# Designing a minibinder for a Brevibacillus peroxiredoxin

The target is a thioredoxin-dependent peroxiredoxin from Brevibacillus.

Target sequence: MLTVGTKAPLFAAESTKGRIDLQTFIGKKKIVLIFYPGDDTPVCTKQLCAIRDRYSDLEAADAVVIGINPADLTSHRAFSGKFGYDFPLIADGDHAIRKAYGVGKVLGFLFQQRIVYIIDKHGMIAYARKGNPAVTELLQVVNNIP

Starting binder sequence: SEEEEVEDFKDVLLTKLSDKEIKKIFKKYKDDPKKLAKVAIKALMKKLPPSDKEDKKEAKRVIKNPSKRNIRIVRKAFKEILQ

Predicted structure:
């Protein structure tokens, strides 16, 4: 897991909202990156639905949300469409993004870890947390970083 | 740390398996920690995407002979979820 104060690795990848290039947000948006184990599961649904329900508050803080796991776009589009997610889900099929962000696998060979990063407008990691932090905690962070 | 691996395994169990499946597996195998680990990892392996061939191969290898560390992590994760 990357530590706070490190430079966020740049990437470009396909998502439910088209191609995402992280560099385009630097200087403009704060970024909430959500690495999660898999689509259309109760825990991941609860996590992303909580984000959806507060997304206007995140947008008001100049933040965007990006969800990431290795599932393909068919899975991501079905999941996103089923629950009405307005933020992109990236298909990290080659695992390049999770590896760059130091996101491991459970026991080293199962599903990817659940990790949330927040990247400030300078492209620096300002927050890193394992698990499913409350959206109010994420909002407090985004409202108090450059 | 072993504690961090326990929390990660709890998360994957809760993410990938229903409460009913978790309870059923633990009830049946709680007195056989090695078999508990084998059955739990096999259940999770069946949930891996088809594209994760390397992960499935490693899971099959671990199921044959899980380490003492993996056995402890799996058992502790089940106990903490179900206590």
């Amino acid at each position: 897991m990357l530590t706070v104060g490190t430079k966020a690795p740049l990437f470009a990848a396909e998502s439910t909202k088209g191609r995402i290039d992280l560099q385009t947000f630097i200087g403009k948006k704060k970024i909430v990156l959500i690495f999660y184990p898999g689509d259309d599961t109760p825990v991941c649904t609860k996590q992303l639905c909580a984000i959806r329900d507060r997304y206007s508050d995140l947008e008001a803080a100049d933040a965007v949300v990006i969800g990431i796991n290795p599932a393909d776009l068919t899975s991501h589009r079905a999941f996103s469409g089923k629950f009405g997610y307005d933020f992109p889900l990236i298909a990290d099929g080659d695992h390049a993004i999770r590896k760059a962000y130091g996101v491991g696998k459970v026991l080293g060979f199962l599903f990817q870890q659940r990790i949330v990063y927040i990247i400030d407008k300078h492209g620096m990691i300002a927050y890193a947390r394992k698990g499913n932090p409350a959206v109010t905690e994420l909002l407090q962070v985004v409202n108090n970083i450059p | 740390s072993e504690e961090e691996e326990v929390e990660d395994f709890k998360d994957v169990l809760l993410t990938k398996l229903s409460d009913k499946e978790i309870k059923k597996i633990f009830k049946k195998y709680k007195d056989d920690p090695k078999k508990l680990a084998k059955v739990a990892i096999k259940a999770l392996m069946k949930k891996l995407p088809p594209s994760d061939k390397e992960d499935k191969k490693e899971a099959k290898r671990v199921i044959k002979n899980p380490s003492k560390r993996n056995i402890r992590i799996v058992r502790k994760a089940f106990k903490e979820i179900l206590q």

All structures and binding outcomes here are computed predictions, and none has been measured.

Round 1. The binder takes two mutations, Asp8Asn and Leu44Lys, and predicted affinity falls sharply. In the starting design, Asp8 on helix 1 forms a salt bridge with target Lys130 and a hydrogen bond with target Gln113, while Leu44 on helix 3 rests against target Leu110 and Phe111. The variant cannot be placed reliably, so its contacts are unknown. Removing a paired charge and putting lysine against a hydrophobic patch are both plausible costs. The starting design remains the running best.

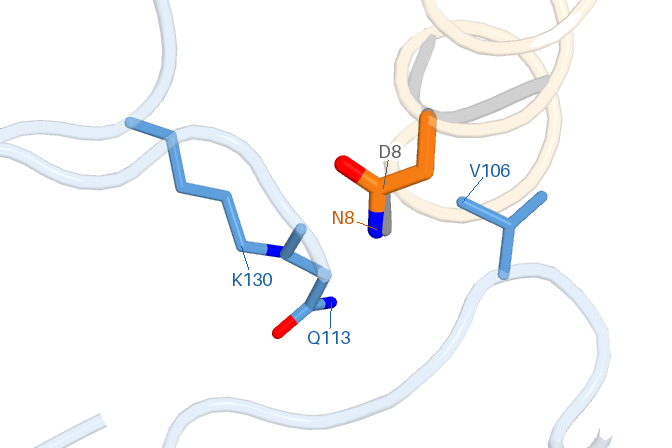
Asp8Asn near target Val106, Gln113 and Lys130, with the variant overlaid on the earlier pose, the old side chain in gray, the new in orange and target residues in blue. These views use one predicted model apiece and draw its polar contacts as dashes; some don't hold up in repeat predictions, and the text doesn't count them.

Round 2. With Glu4Trp, Glu5Ser and Phe9Leu, all on helix 1, the design ranks lower. Trp4 lies against target Lys130 and Gly131, while Ser5 gives up a faint contact with target Leu107. Leu9 meets target Val106 and Leu107 just as phenylalanine does. The smaller side chain may fill that space less well, but the contacts offer no clear explanation.

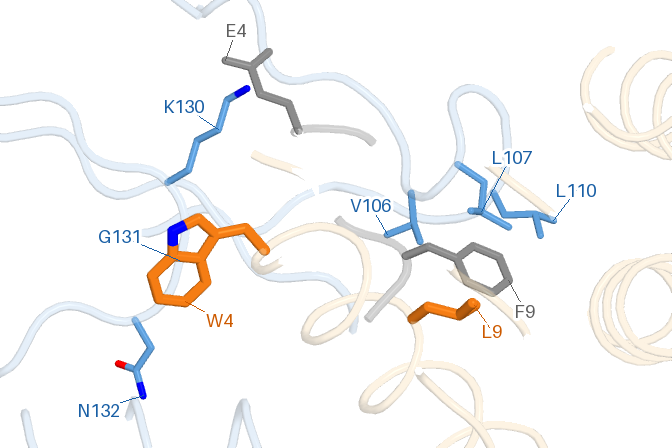
Phe9Leu and Glu4Trp, with target Val106, Leu107, Lys130 and Gly131.

Round 3. Asp8Arg and Val12Leu give a binder that is predicted to bind more weakly. Leu12 adds target Leu110 to valine's partners, Val106 and Phe111. Arg8, however, puts a positive charge beside target Lys130, where aspartate offers a salt bridge. That repulsion is a likely cost, even though binder Glu4 now pairs with the lysine.

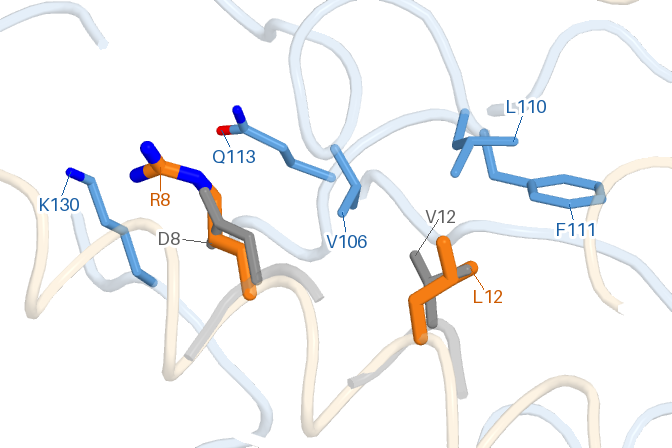
Asp8Arg and Val12Leu among target Val106, Leu110, Phe111, Gln113 and Lys130.

Round 4. Val12Ile, Val62Ala and Asn70His leave predicted binding about unchanged. Ile12 keeps target Val106 and Phe111 as neighbours, and Ala62 still reaches target Phe109. On helix 5, where asparagine only grazes target Leu107, His70 leans on it and hydrogen bonds to its backbone. Small gains and losses may cancel, and none of these mutations is kept from this round.

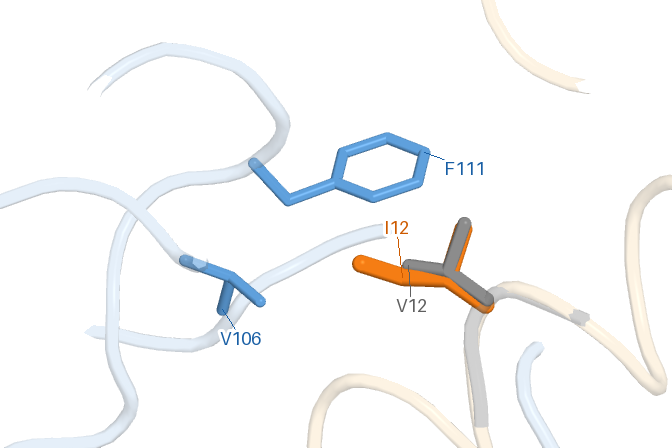
Val12Ile beside target Val106 and Phe111, with the old binder overlaid on the new pose.

Round 5. Glu5Gln comes with Asp55Ser, and predicted affinity falls. Binder position 5 just brushes target Leu107 either way. The larger change is on helix 4, where Asp55 lies against target Lys105 and Phe109 and forms a salt bridge with the lysine. Serine offers only a hydrogen bond to that lysine, probably a poor substitute for a charge pair.

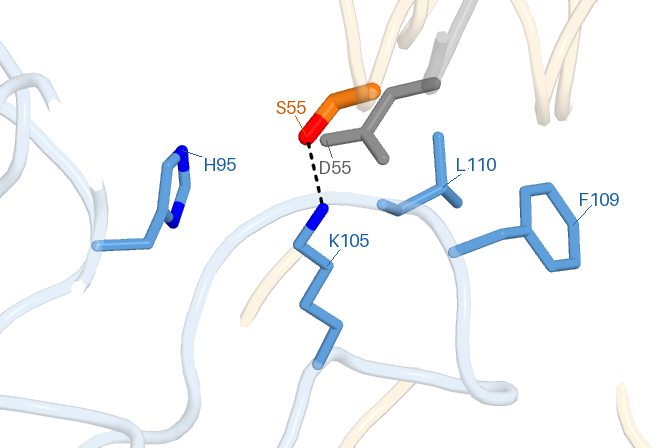
Asp55Ser, with target His95, Lys105, Phe109 and Leu110.

Round 6. After Val12Thr, Thr15Ile and Leu48Met, the design ranks far lower. Thr12 keeps target Phe111 but loses Val106. Ile15, having no hydroxyl, gives up the hydrogen bond to target Arg114, and Met48 hardly reaches target Leu110 and Phe111, which leucine covers. The whole binder shifts, and its Asp11 loses a salt bridge to Arg114 too. The damage is too widespread to assign to one mutation.

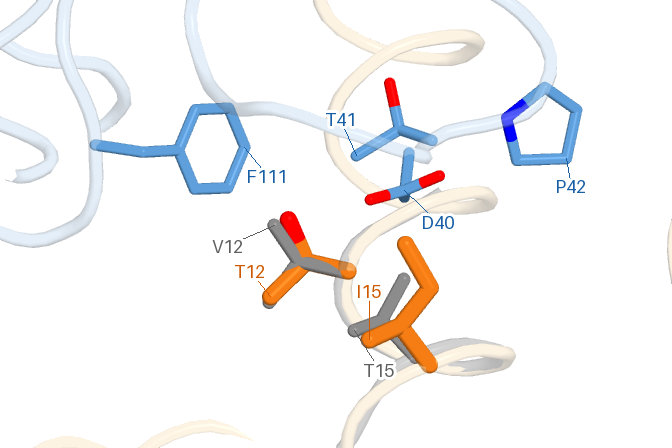
Thr15Ile and Val12Thr near target Thr41, Pro42 and Phe111, with the old binder overlaid on the new pose.

Round 7. With Asp52Asn and Ile73Val, predicted binding is reduced. Asp52, in a binder loop, hydrogen bonds to target His95, whereas Asn52 merely skims target Lys105 and leaves the histidine to binder Ser51. Val73 still touches target Leu107, with one carbon fewer. Either the lost negative charge or the smaller hydrophobic side chain could be responsible.

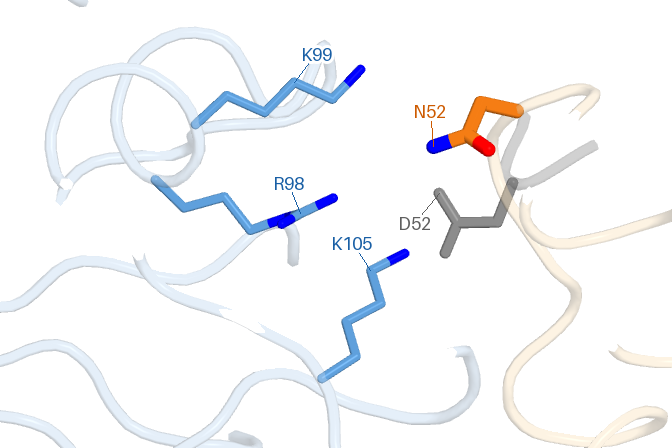
Asp52Asn near target Arg98, Lys99 and Lys105, with the old binder overlaid on the new pose.

Round 8. Asp52Glu, Glu58Arg and Asn70His arrive together, and predicted affinity rises. Glu52 keeps the hydrogen bond to target His95 and, being one carbon longer, also reaches target Lys105 for a salt bridge. Arg58 lies on target Phe109 as glutamate does, and His70 makes fuller contact with target Leu107. The new charge pair is an appealing explanation, though it is not tested alone. All three mutations enter the running best.

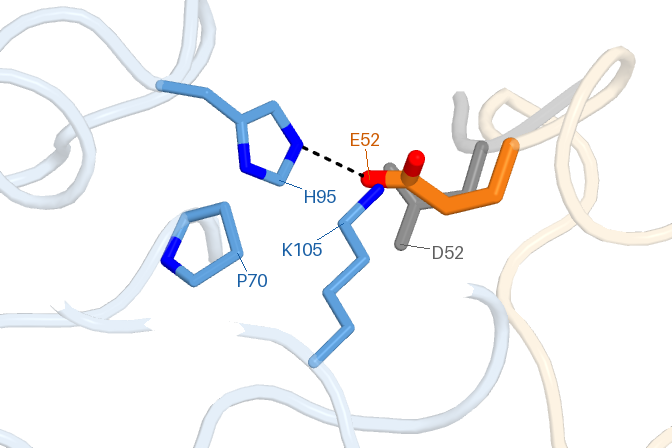
Asp52Glu, with target Pro70, His95 and Lys105.

Round 9. Adding Ala40Ser, Leu48Arg and Ser51Asp makes the design rank lower than the new running best. Binder position 40 has no lasting target contact before or after. Arg48 still meets target Phe111, but brings a charge to a hydrophobic surface. Asp51 engages target His95 and Lys105, while binder Glu52 leaves that histidine for target Arg98 and Lys99. The added salt bridges bring no net benefit.

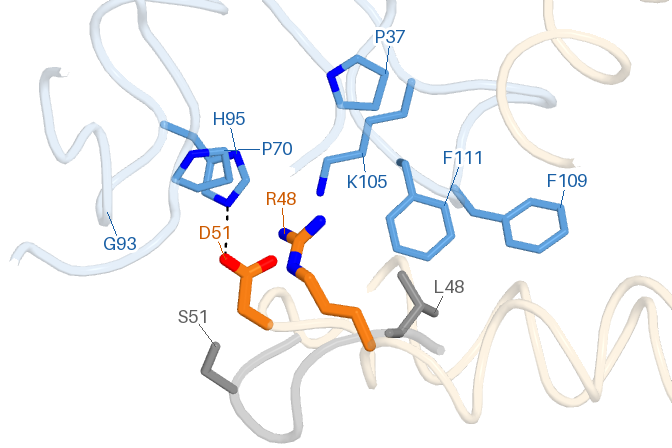
Leu48Arg and Ser51Asp, with target Pro37, His95, Lys105 and Phe111.

Round 10. Leu48Arg and Ser51Asp, now without the change at position 40, are again predicted to weaken binding, so Ala40Ser is not needed for the loss. The binder's loop acids rearrange as before, and Arg48 adds a hydrogen bond to the backbone of target Pro37. Losing leucine beside target Phe111, or drawing binder Glu52 away from target His95, may outweigh these gains.

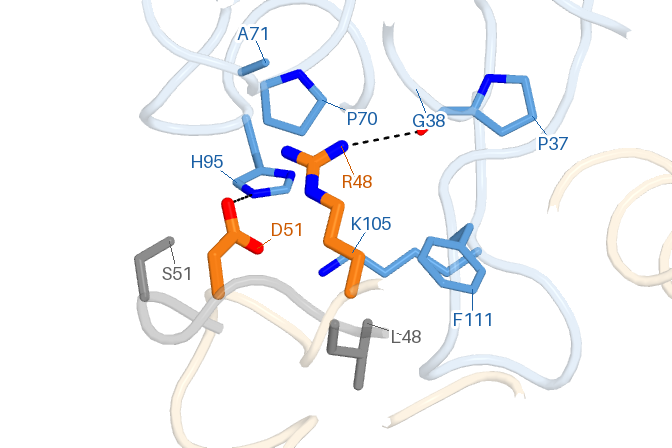
Leu48Arg and Ser51Asp near target Pro37, Gly38, His95, Lys105 and Phe111.

Round 11. Glu52Ala, Asp55Glu and Ile73Met send predicted affinity steeply down. Ala52 loses both of glutamate's links, to target His95 and Lys105. Glu55 preserves its own salt bridge to that lysine but no longer nestles against it or target Phe109, and Met73 stays on target Leu107. A looser grip around the lysine seems the likeliest cause.

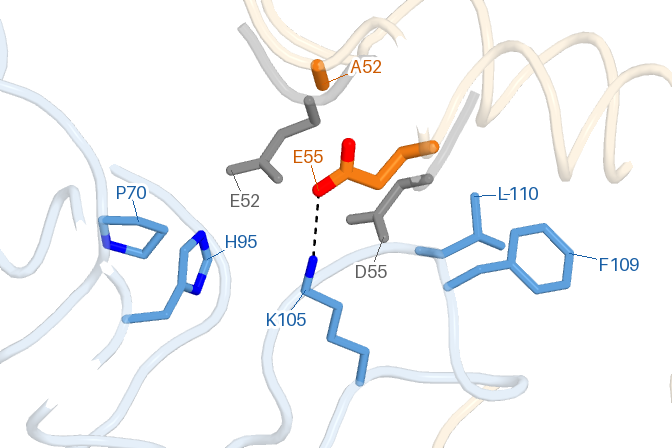
Asp55Glu and Glu52Ala, with target His95, Lys105 and Phe109.

Round 12. The variant carrying Leu44Ile, Met45Phe and Arg58Ser is predicted to bind more weakly. Each position keeps its partners: Ile44 touches target Leu110 and Phe111, Phe45 only brushes Leu110, and Ser58 stays on target Phe109. These contacts do not account for the drop.

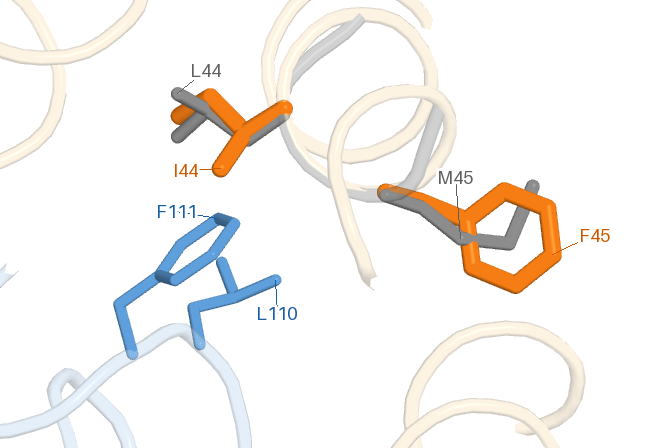
Leu44Ile and Met45Phe beside target Leu110 and Phe111.

Round 13. With Phe9Trp, Asp11Phe and Asp55Ser, predicted binding is greatly reduced. Trp9 extends to target Leu110, and Phe11 lies against target Val43 and Arg114. Two salt bridges disappear, though: binder Asp11 to target Arg114, and binder Asp55 to target Lys105. Ser55 makes hydrogen bonds to the lysine and the backbone of target Phe109, but these and the extra aromatic surface apparently fail to compensate.

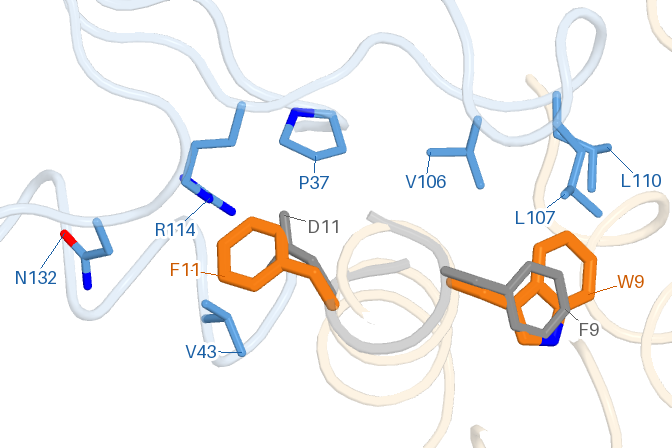
Phe9Trp and Asp11Phe, with target Val43, Val106, Leu107, Leu110 and Arg114.

Round 14. Leu44Ala, Glu52Lys and Ala59Val produce a design that ranks much lower. Ala44 gives up nearly all of leucine's contact with target Leu110 and Phe111. Lys52 loses the links to target His95 and Lys105 and sits near target Lys99, which should repel it. Val59 stays on target Phe109, but binder Asp55 no longer rests there. Lost packing and reversed charge probably both contribute.

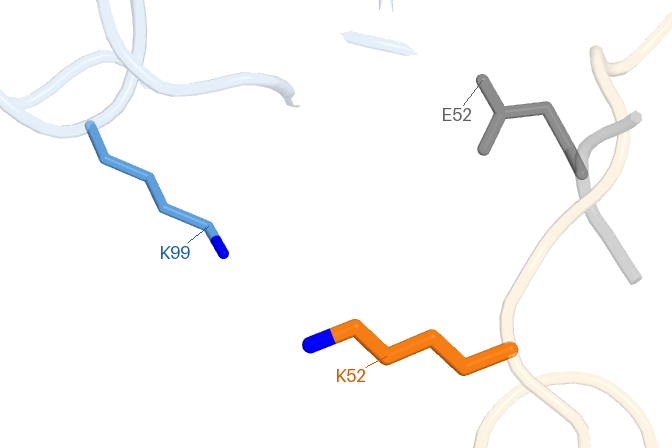
Glu52Lys near target Lys99, with the old binder overlaid on the new pose.

Round 15. With Lys16Phe and Ser51Asp, the binder is predicted to bind more tightly. Lys16 on helix 1 touches only target Phe111, while Phe16 also covers target Pro37, Gly38 and Thr41, a surface well suited to a flat, nonpolar ring. Binder Thr15 picks up target Val43, although binder Glu52 loses its salt bridge to target Lys105. Asp51 makes no lasting contact, which points to the ring without proving its role. Both mutations join the running best.

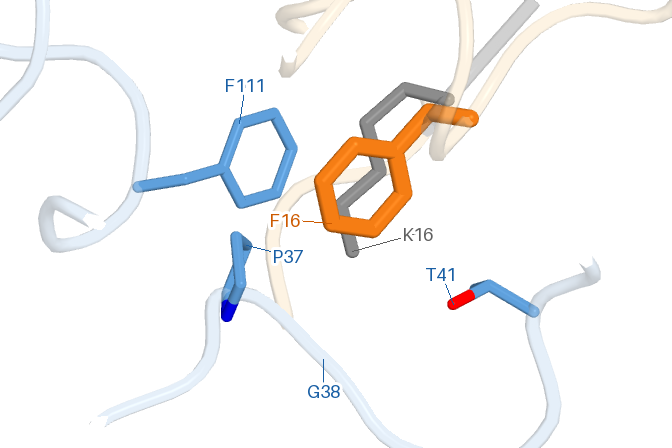
Lys16Phe, with target Pro37, Gly38, Thr41 and Phe111.

Round 16. Phe9Arg, Arg58Tyr and Ala59Ser cause a large fall in predicted affinity. Tyr58 and Ser59 both remain on target Phe109. Arg9 still meets target Val106 and Leu107, but placing a charge against these hydrophobic residues is probably costly. Binder Ile73 also loses contact with Leu107, and the return of the salt bridge between binder Glu52 and target Lys105 does not rescue the design.

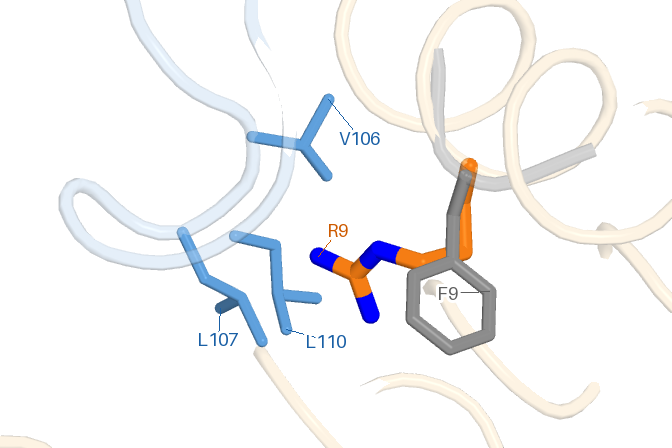
Phe9Arg beside target Val106, Leu107 and Leu110.

Round 17. Val6Ala, Val12Thr and Lys35Glu go in, and the design ranks higher. Binder positions 6 and 35 have no stable target contact in either form, and Thr12 touches target Val106 and Phe111 more lightly than valine, so direct contacts do not explain the gain. A subtle resettling might: binder Phe9, Ile41 and Lys47 gain target Leu110, Leu107 and Phe111 respectively, while binder Leu44 loses Phe111. All three mutations are carried forward, including Val12Thr, which fares very differently in the company it has in round 6.

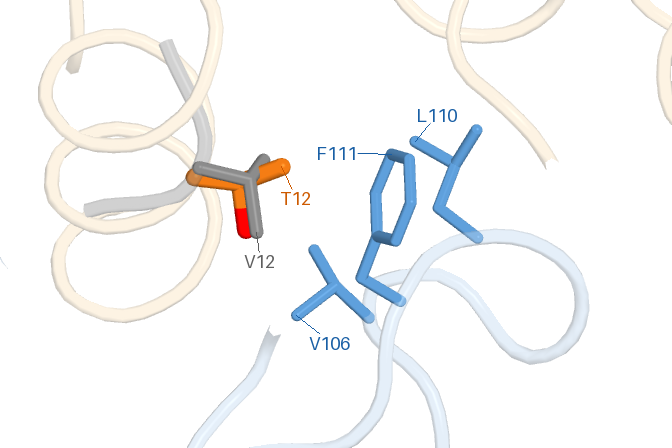
Val12Thr, with target Val106, Leu110 and Phe111.

Round 18. Phe9Trp, Leu48Arg and Arg58Gln leave predicted binding far weaker. Trp9 has the same partners as phenylalanine despite its bulk. Arg48 gains a hydrogen bond to the backbone of target Asp39 but loses target Leu110, as does binder Leu44. Gln58 lacks arginine's hydrogen bond to the backbone of target Gly108. Disturbed packing around the target's hydrophobic loop is a plausible cause, and the running best stands.

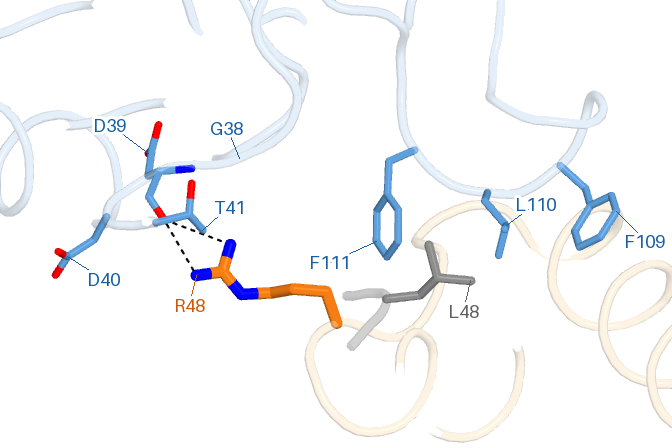
Leu48Arg near target Gly38, Asp39, Leu110 and Phe111.

The best design overall comes from round 17 and ranks far higher than the start, with a confidently predicted interface. It carries Val6Ala, Val12Thr, Lys16Phe, Lys35Glu, Ser51Asp, Asp52Glu, Glu58Arg and Asn70His.

Final binder sequence: SEEEEAEDFKDTLLTFLSDKEIKKIFKKYKDDPKELAKVAIKALMKKLPPDEKEDKKRAKRVIKNPSKRHIRIVRKAFKEILQ

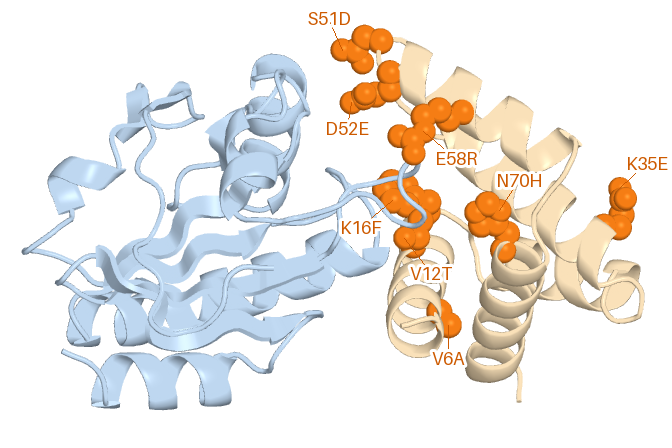
The whole final complex, with the target in pale blue, the binder in pale orange and side chains that differ from the start as orange spheres.

The predictions favor a binder that wraps the target's hydrophobic loop, from Val106 to Phe111, in mostly nonpolar side chains. Binder Phe9, Ile41, His70 and Ile73 gather around target Leu107, while Ile41, Arg58, Ala59 and Val62 surround target Phe109. Leucines at binder positions 44 and 48 together cover target Leu110 and Phe111, and phenylalanine at 16 extends the contact to target Pro37, Gly38 and Thr41.

Around this core, they favor acids facing the target's positive charges: binder Asp8 for Lys130, Asp11 for Arg114, and Glu52 and Asp55 for Lys105. Glu52 also hydrogen bonds to target His95, as binder Thr15 does to target Arg114.

The changes to avoid, by these predictions, are neutralizing or reversing those acids, putting a positive charge at binder position 9, 44 or 48, and swapping Phe9 for leucine or tryptophan. Because every round combines mutations, these are patterns across designs and not isolated effects. New contacts often accompany a lower ranking, so each is worth weighing against the packing or charge pair it displaces.